The target is a type II toxin-antitoxin system RelE/ParE family toxin from Pseudomonas.

Target sequence: MRTIALTEKARSDLLSIHEYYVANAGPKVAAGIILHLLEKLDPLTIFSSMGRPALRPGVRELVFVRYPFLALYRINDQEIQVIRIRHQRNA

Starting nanobody, numbered sequentially along the chain: QVQLVESGGGLVQAEGSLRLSCLVSGDIRNYYGLGWYRQAPGKQREFVARITNDGRIKYADSVRGRFTISKDNSKKTLYLQMGSLQPEDTAVYYCRLFNLEEYWGQGTQVTVSS

Predicted complex (target, then binder):
Amino acid sequence: MRTIALTEKARSDLLSIHEYYVANAGPKVAAGIILHLLEKLDPLTIFSSMGRPALRPGVRELVFVRYPFLALYRINDQEIQVIRIRHQRNA
Amino acid sequence: QVQLVESGGGLVQAEGSLRLSCLVSGDIRNYYGLGWYRQAPGKQREFVARITNDGRIKYADSVRGRFTISKDNSKKTLYLQMGSLQPEDTAVYYCRLFNLEEYWGQGTQVTVSS
């Protein structure tokens, strides 16, 4: 039913995460981390409310278990719009 | 740009086999992996299998042991060998390329008759 749609900012966030892990762990590990994050977004197409409410109304967050990131997203009729991918300690 | 074209679907009897192909065209040097998803009538699209660009494989539990994902980099082709097919495997099968943009094929119909 719904699809995953990354905003430009969310794509930029993932590119920044990728570059960080290239520098700190090498390109194979970095690519594996990005693939993992993309795969963990897929359940939102079925269980759109599995994340928790964020501070901003209408926004939810999905906390990734293996890596210290979260995804901020909105739900609409056609898609799960991923707005940001942020480090959990980025307050 | 990347394009994905699936083929090899069709009608097959239960316990039969099919091999799906997905031809990938365009620049695929900067991607994270390739995969297969399926969507049965009235159901949500579900994960089937994926292979990373360095060859690591994951399967859905429902297909483990019956399906084999593989790729041929020289032919730019992703494969799904499906064995021991059952009526519940009936679906449209989609090829996906994992990148920051979503790339999906048009799908190929697989119908397993009882």

Every structure described here, and every gain, loss or tie, is computed rather than measured.

What does Y32N+R50K do to the starting nanobody, our first baseline? It is predicted to impair binding severely. In CDR1, Y32 lay against the target's helical residues A31, I34, L35 and L38, while R50 in CDR2 touched target L35 and formed a salt bridge with E39. The variant has no reliable pose. Losing the large ring is a plausible cause, but the two mutations cannot be separated.

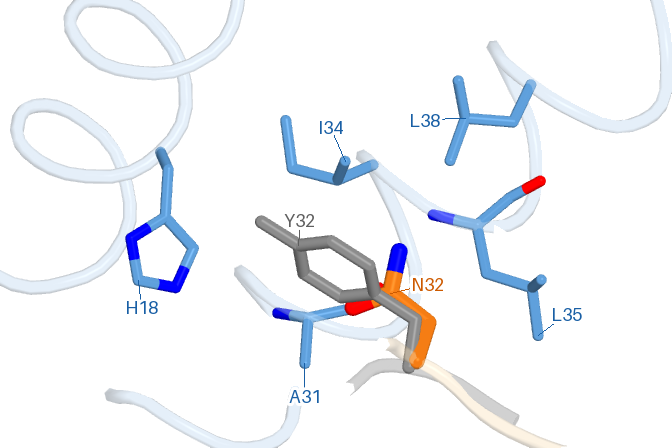
Y32N on the earlier pose near target A31, I34, L35 and L38, with the old side chain gray, the new one orange and target residues blue. These views use one predicted model apiece and draw its polar contacts as dashes; the text follows the consensus of the predictions, so the two can differ.

How does E101Y in CDR3 fare? Predicted affinity rises. The glutamate only grazed target R11, whereas tyrosine rests against it, suggesting that a broad ring suits this arginine better than a loosely placed negative charge. Y101 joins the baseline.

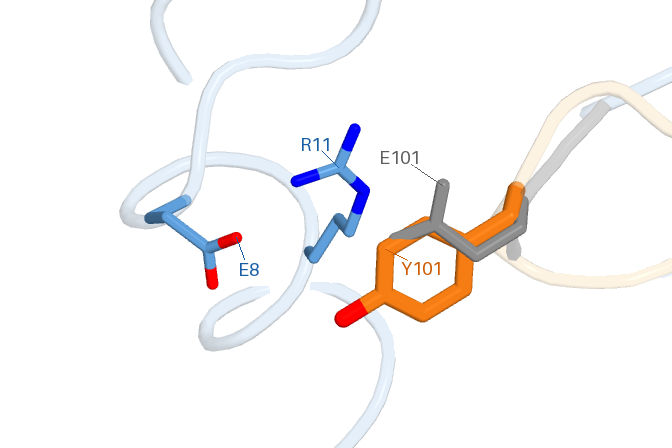
E101Y beside target E8 and R11.

What about G33I+N53S, spanning CDR1 and CDR2? The pair ranks worse. Neither original residue had a steady contact; now I33 meets target L38 and S53 brushes L35. The pose shifts, bringing binder R56 into a salt bridge with target E39 and binder F98 against target L6 and L38. However, binder Y37 loses its hydrogen bond to target D42, and binder Q44 and R50 leave target I46 and L35, respectively. The losses may outweigh the gains, though neither mutation can be singled out.

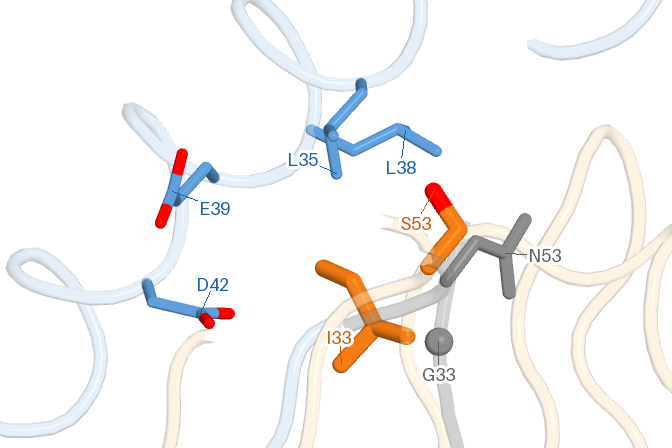
G33I+N53S near target L35, L38, E39 and D42, with the old binder laid onto the new pose.

Does I57A in CDR2 make a difference? It is expected to enhance affinity. Neither side chain contacts the target steadily, but the neighboring binder residue K58 gains a salt bridge with target E39. The benefit may be indirect, with the smaller residue letting this stretch settle differently. A57 is carried forward.

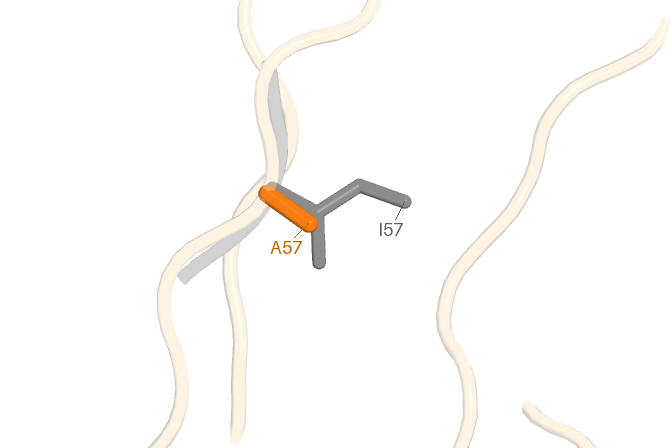
I57A, with no target residue close enough to draw.

What happens when E102Q removes a charge from CDR3? The design ranks about the same. Glutamate lay against I4 on a target strand, and glutamine trades that for glancing contacts with I4, L6 and L38. The charge seems to matter little here, and the baseline keeps E102.

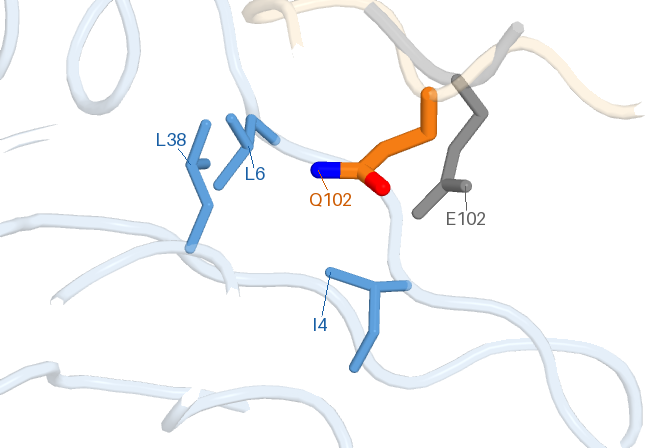
E102Q near target I4, L6 and L38.

And when N30D adds a charge to CDR1? Predicted affinity is essentially unchanged. Neither residue has a steady partner on the target, which probably explains the indifference. N30 stays.

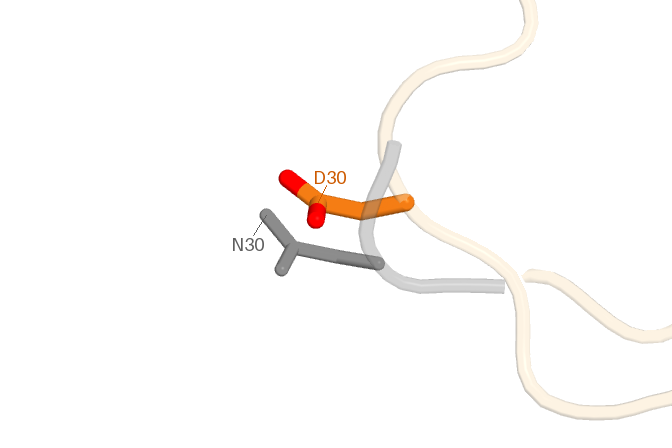
N30D, with no target residue within drawing range.

How does K58R in CDR2 compare? It is level with the baseline by the score. Arginine preserves the salt bridge to target E39, so either positive side chain appears to serve. Binder E102 also gains a hydrogen bond to the backbone of target I4, without an evident payoff. K58 is retained.

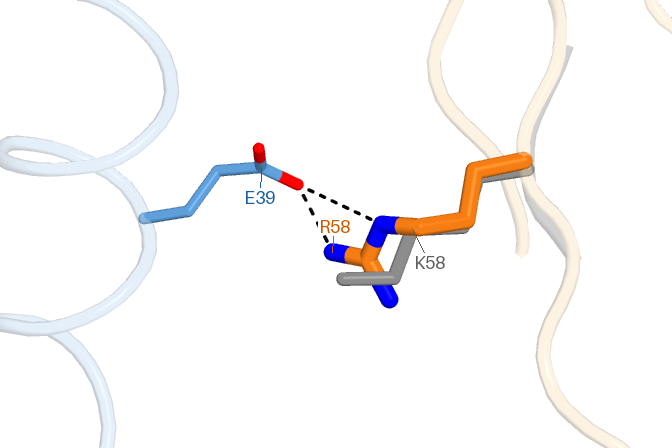
K58R beside target E39.

What comes of Y32E on its own? Predicted affinity falls sharply. In the current baseline, the tyrosine covers target H18, A31, I34, L35 and L38, and with glutamate the model cannot place the nanobody with confidence. A charged group is probably a poor substitute for a ring on this largely nonpolar patch.

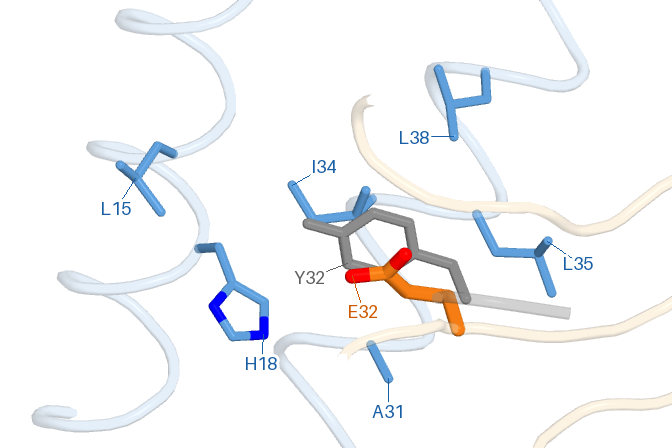
Y32E near target L15, H18, A31, I34, L35 and L38.

Where does Y32M+Y101R land? It ranks far worse, again without a dependable pose. Methionine is nonpolar but lacks the flat face that Y32 offered the patch, and R101 would put a positive charge where tyrosine lay against target R11. Either could be responsible.

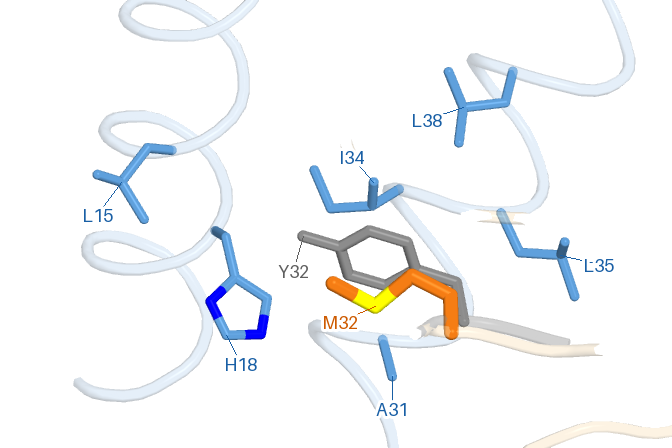
Y32M near target L15, H18, A31, I34, L35 and L38.

What does this round's G33M+Y101I bring? It is expected to reduce affinity greatly. Binder G33 only skimmed target L35, and Y101 rested on target R11; the variant's placement is too uncertain to show new contacts. Methionine may crowd the helix, or isoleucine may be a poor replacement for the ring.

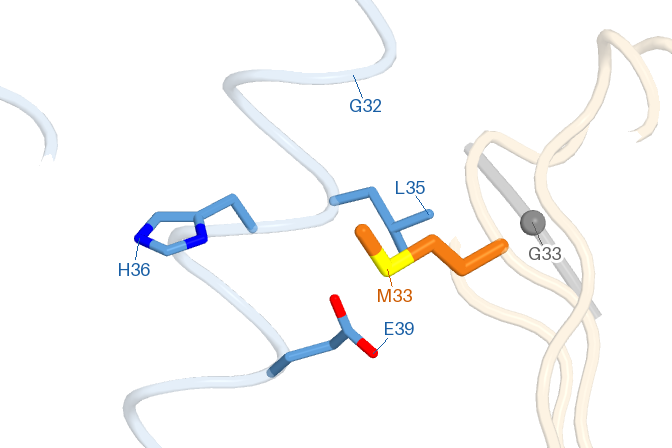
G33M on the earlier pose, near target G32, L35, H36 and E39.

How about D54P+R96N, in CDR2 and CDR3? The pair is far inferior by the score. Binder D54 touched target K28, and R96 formed a salt bridge with target D42. The nanobody now adopts a different pose, with P54 against D42 and N96 lacking a steady partner. The lost bridge is a suspect, although proline could also reshape CDR2.

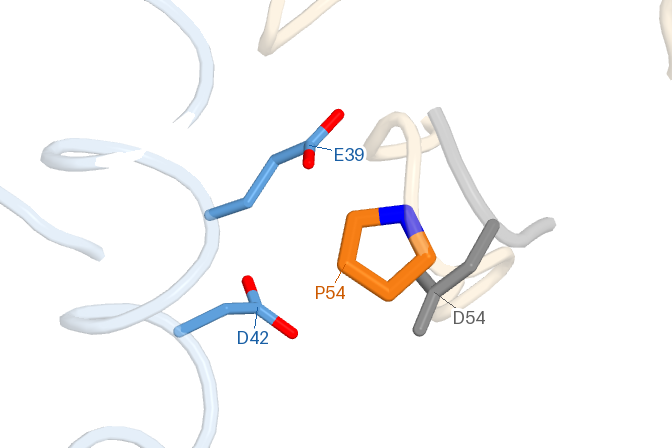
D54P near target E39 and D42, with the old binder laid onto the new pose.

What does R96G do by itself? It is predicted to impair binding heavily. Glycine has no side chain to reach target D42, and no trustworthy pose emerges. With position 96 isolated, the inference is firmer that its salt bridge helps anchor the nanobody, though glycine may also loosen the base of the loop.

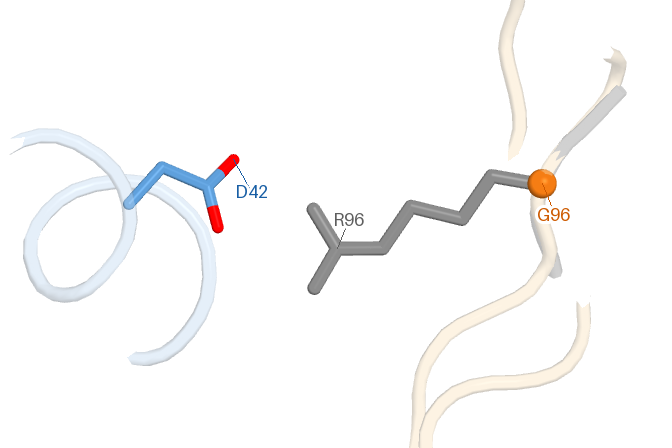
R96G on the earlier pose, beside target D42.

What follows from G33I+N99A? This combination is predicted to improve binding greatly. Where binder G33 skimmed target L35, isoleucine sits against L38 and E39. In CDR3, A99 lightly touches target L6 and L38, where asparagine grazed only L38. The pose shifts and the CDR1 tyrosines exchange roles: Y32 leaves target A31, I34 and L35, while Y31 moves onto H18, A31 and I34.

G33I ranked worse when paired with N53S on an earlier baseline, so its context seems to matter. This round cannot divide the credit, and both I33 and A99 enter the baseline.

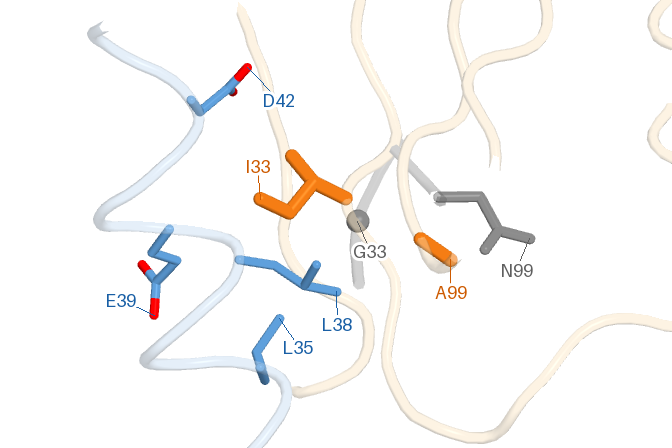
G33I+N99A near target L35, L38, E39 and D42, with the old binder laid onto the new pose.

What is the effect of N30W+Y31R in CDR1? Predicted affinity drops steeply. Binder N30 only brushed the target, whereas tryptophan lies against its L15, H18 and I34. But Y31 covered target H18, A31, I34 and L35, and arginine keeps only A31 and L35. Binder F98 gains contact with target D42, while R50 loses its bridge to target E39 and T52 leaves target L35. A new ring next door apparently does not offset these losses, though the blame cannot be assigned to one mutation.

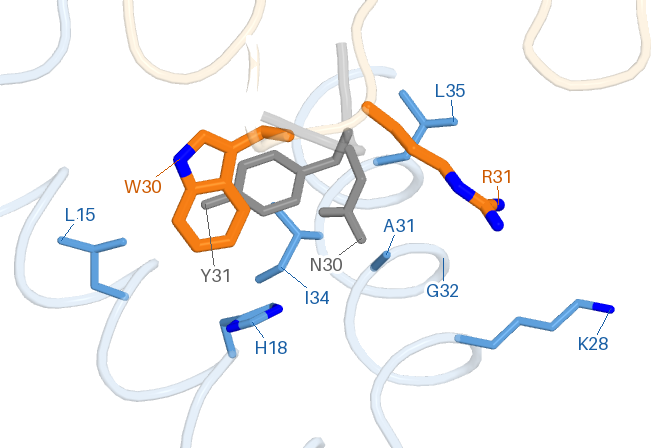
N30W+Y31R near target L15, H18, A31, I34 and L35.

How does the single mutation Y31M perform? It ranks much worse. Methionine still reaches target H18, A31 and I34 but lets go of L35, which binder D54 now touches. So large a drop suggests that nonpolar character is not enough, and that the tyrosine's breadth and rigidity matter.

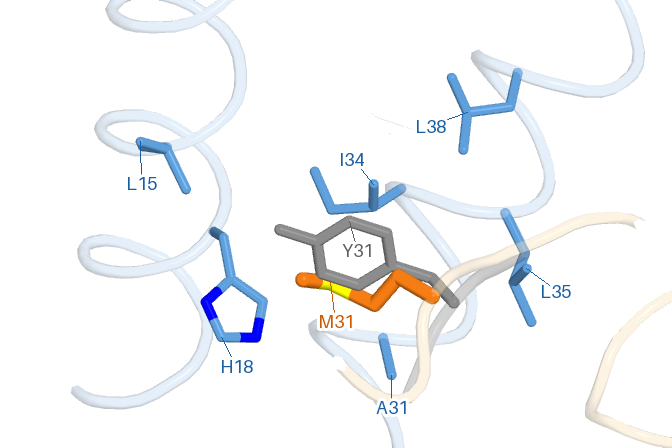
Y31M near target L15, H18, A31, I34, L35 and L38.

And Y31H, with a different ring? It is markedly inferior by the score. Histidine retains target A31 and I34 but loses H18 and L35, and binder Q44 loses its hydrogen bond to the backbone of target M1. This smaller, more polar ring seems unable to span the patch as tyrosine does.

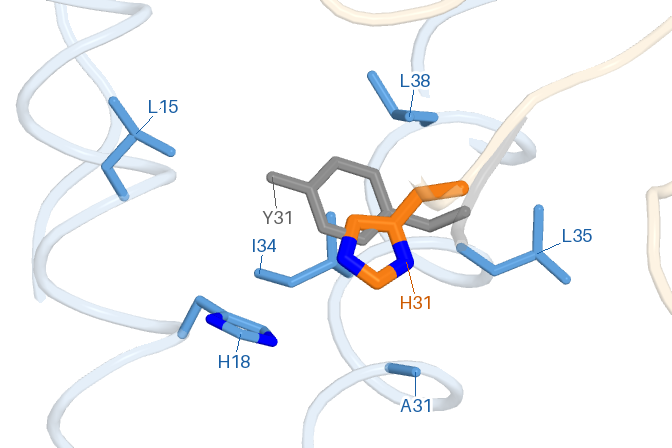
Y31H near target L15, H18, A31, I34, L35 and L38.

What does L100R do in CDR3? It is expected to reduce affinity drastically. Leucine nestled against R11, L14 and L15 on a target helix, and the arginine variant yields no credible pose. It would bring a charge against nonpolar leucines and close to another arginine, both likely to be costly.

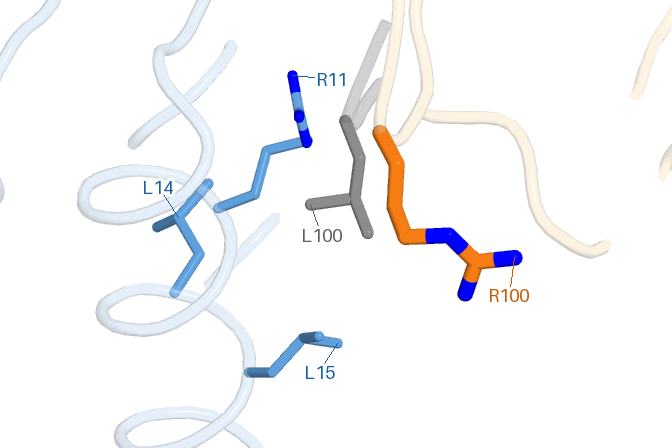
L100R on the earlier pose, near target R11, L14 and L15.

What if I33G restores the original glycine while A99 stays? The design ranks worse. Position 33 loses its hold on target L38 and E39, and the pose shifts so that binder Y32 takes target H18, A31 and I34 back from Y31. This isolates a contribution from I33: with A99 present, it appears both to add packing and to determine which tyrosine faces the patch. The baseline keeps it.

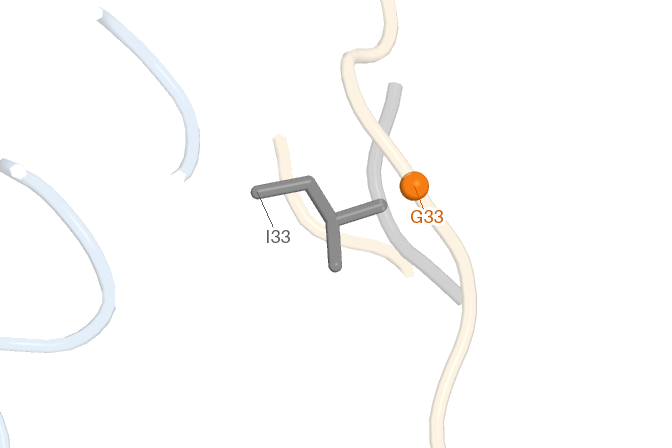
I33G with the old binder laid onto the new pose and no target residue close enough to draw.

The best design overall therefore carries G33I+I57A+N99A+E101Y. It ranks far better than the starting nanobody, and its interface is predicted with confidence.

Final sequence: QVQLVESGGGLVQAEGSLRLSCLVSGDIRNYYILGWYRQAPGKQREFVARITNDGRAKYADSVRGRFTISKDNSKKTLYLQMGSLQPEDTAVYYCRLFALYEYWGQGTQVTVSS

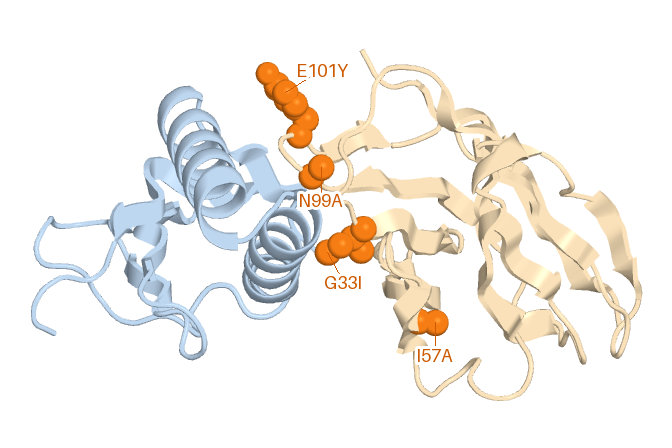
The whole final complex, with the target pale blue, the binder pale orange and side chains that differ from the start as orange spheres.

For this target, the predictions favor a tyrosine over its H18, A31, I34 and L35 patch, supplied by binder position 31 in the final pose and by 32 earlier. They favor nonpolar side chains nearby: I33 against target L38 and E39, F98 against target I4, L6 and L38, and L100 against target R11, L14 and L15. Binder Y101 both rests on target R11 and hydrogen-bonds to it. Small alanines at 57 and 99 accompany this arrangement, although A99 was never tested alone.

The target's acidic residues are best met with positive ones, binder R96 at D42 and binder R50 and R56 at E39. At the edge, the nanobody framework rests on target M1 and binder E102 hydrogen-bonds to the backbone of target I4. The conservative swaps tried at binder positions 30, 58 and 102 make little difference. What the predictions disfavor is replacing the patch-covering tyrosine with a smaller, more flexible or charged residue, putting arginine at 100, removing R96, or returning I33 to glycine once A99 is in place.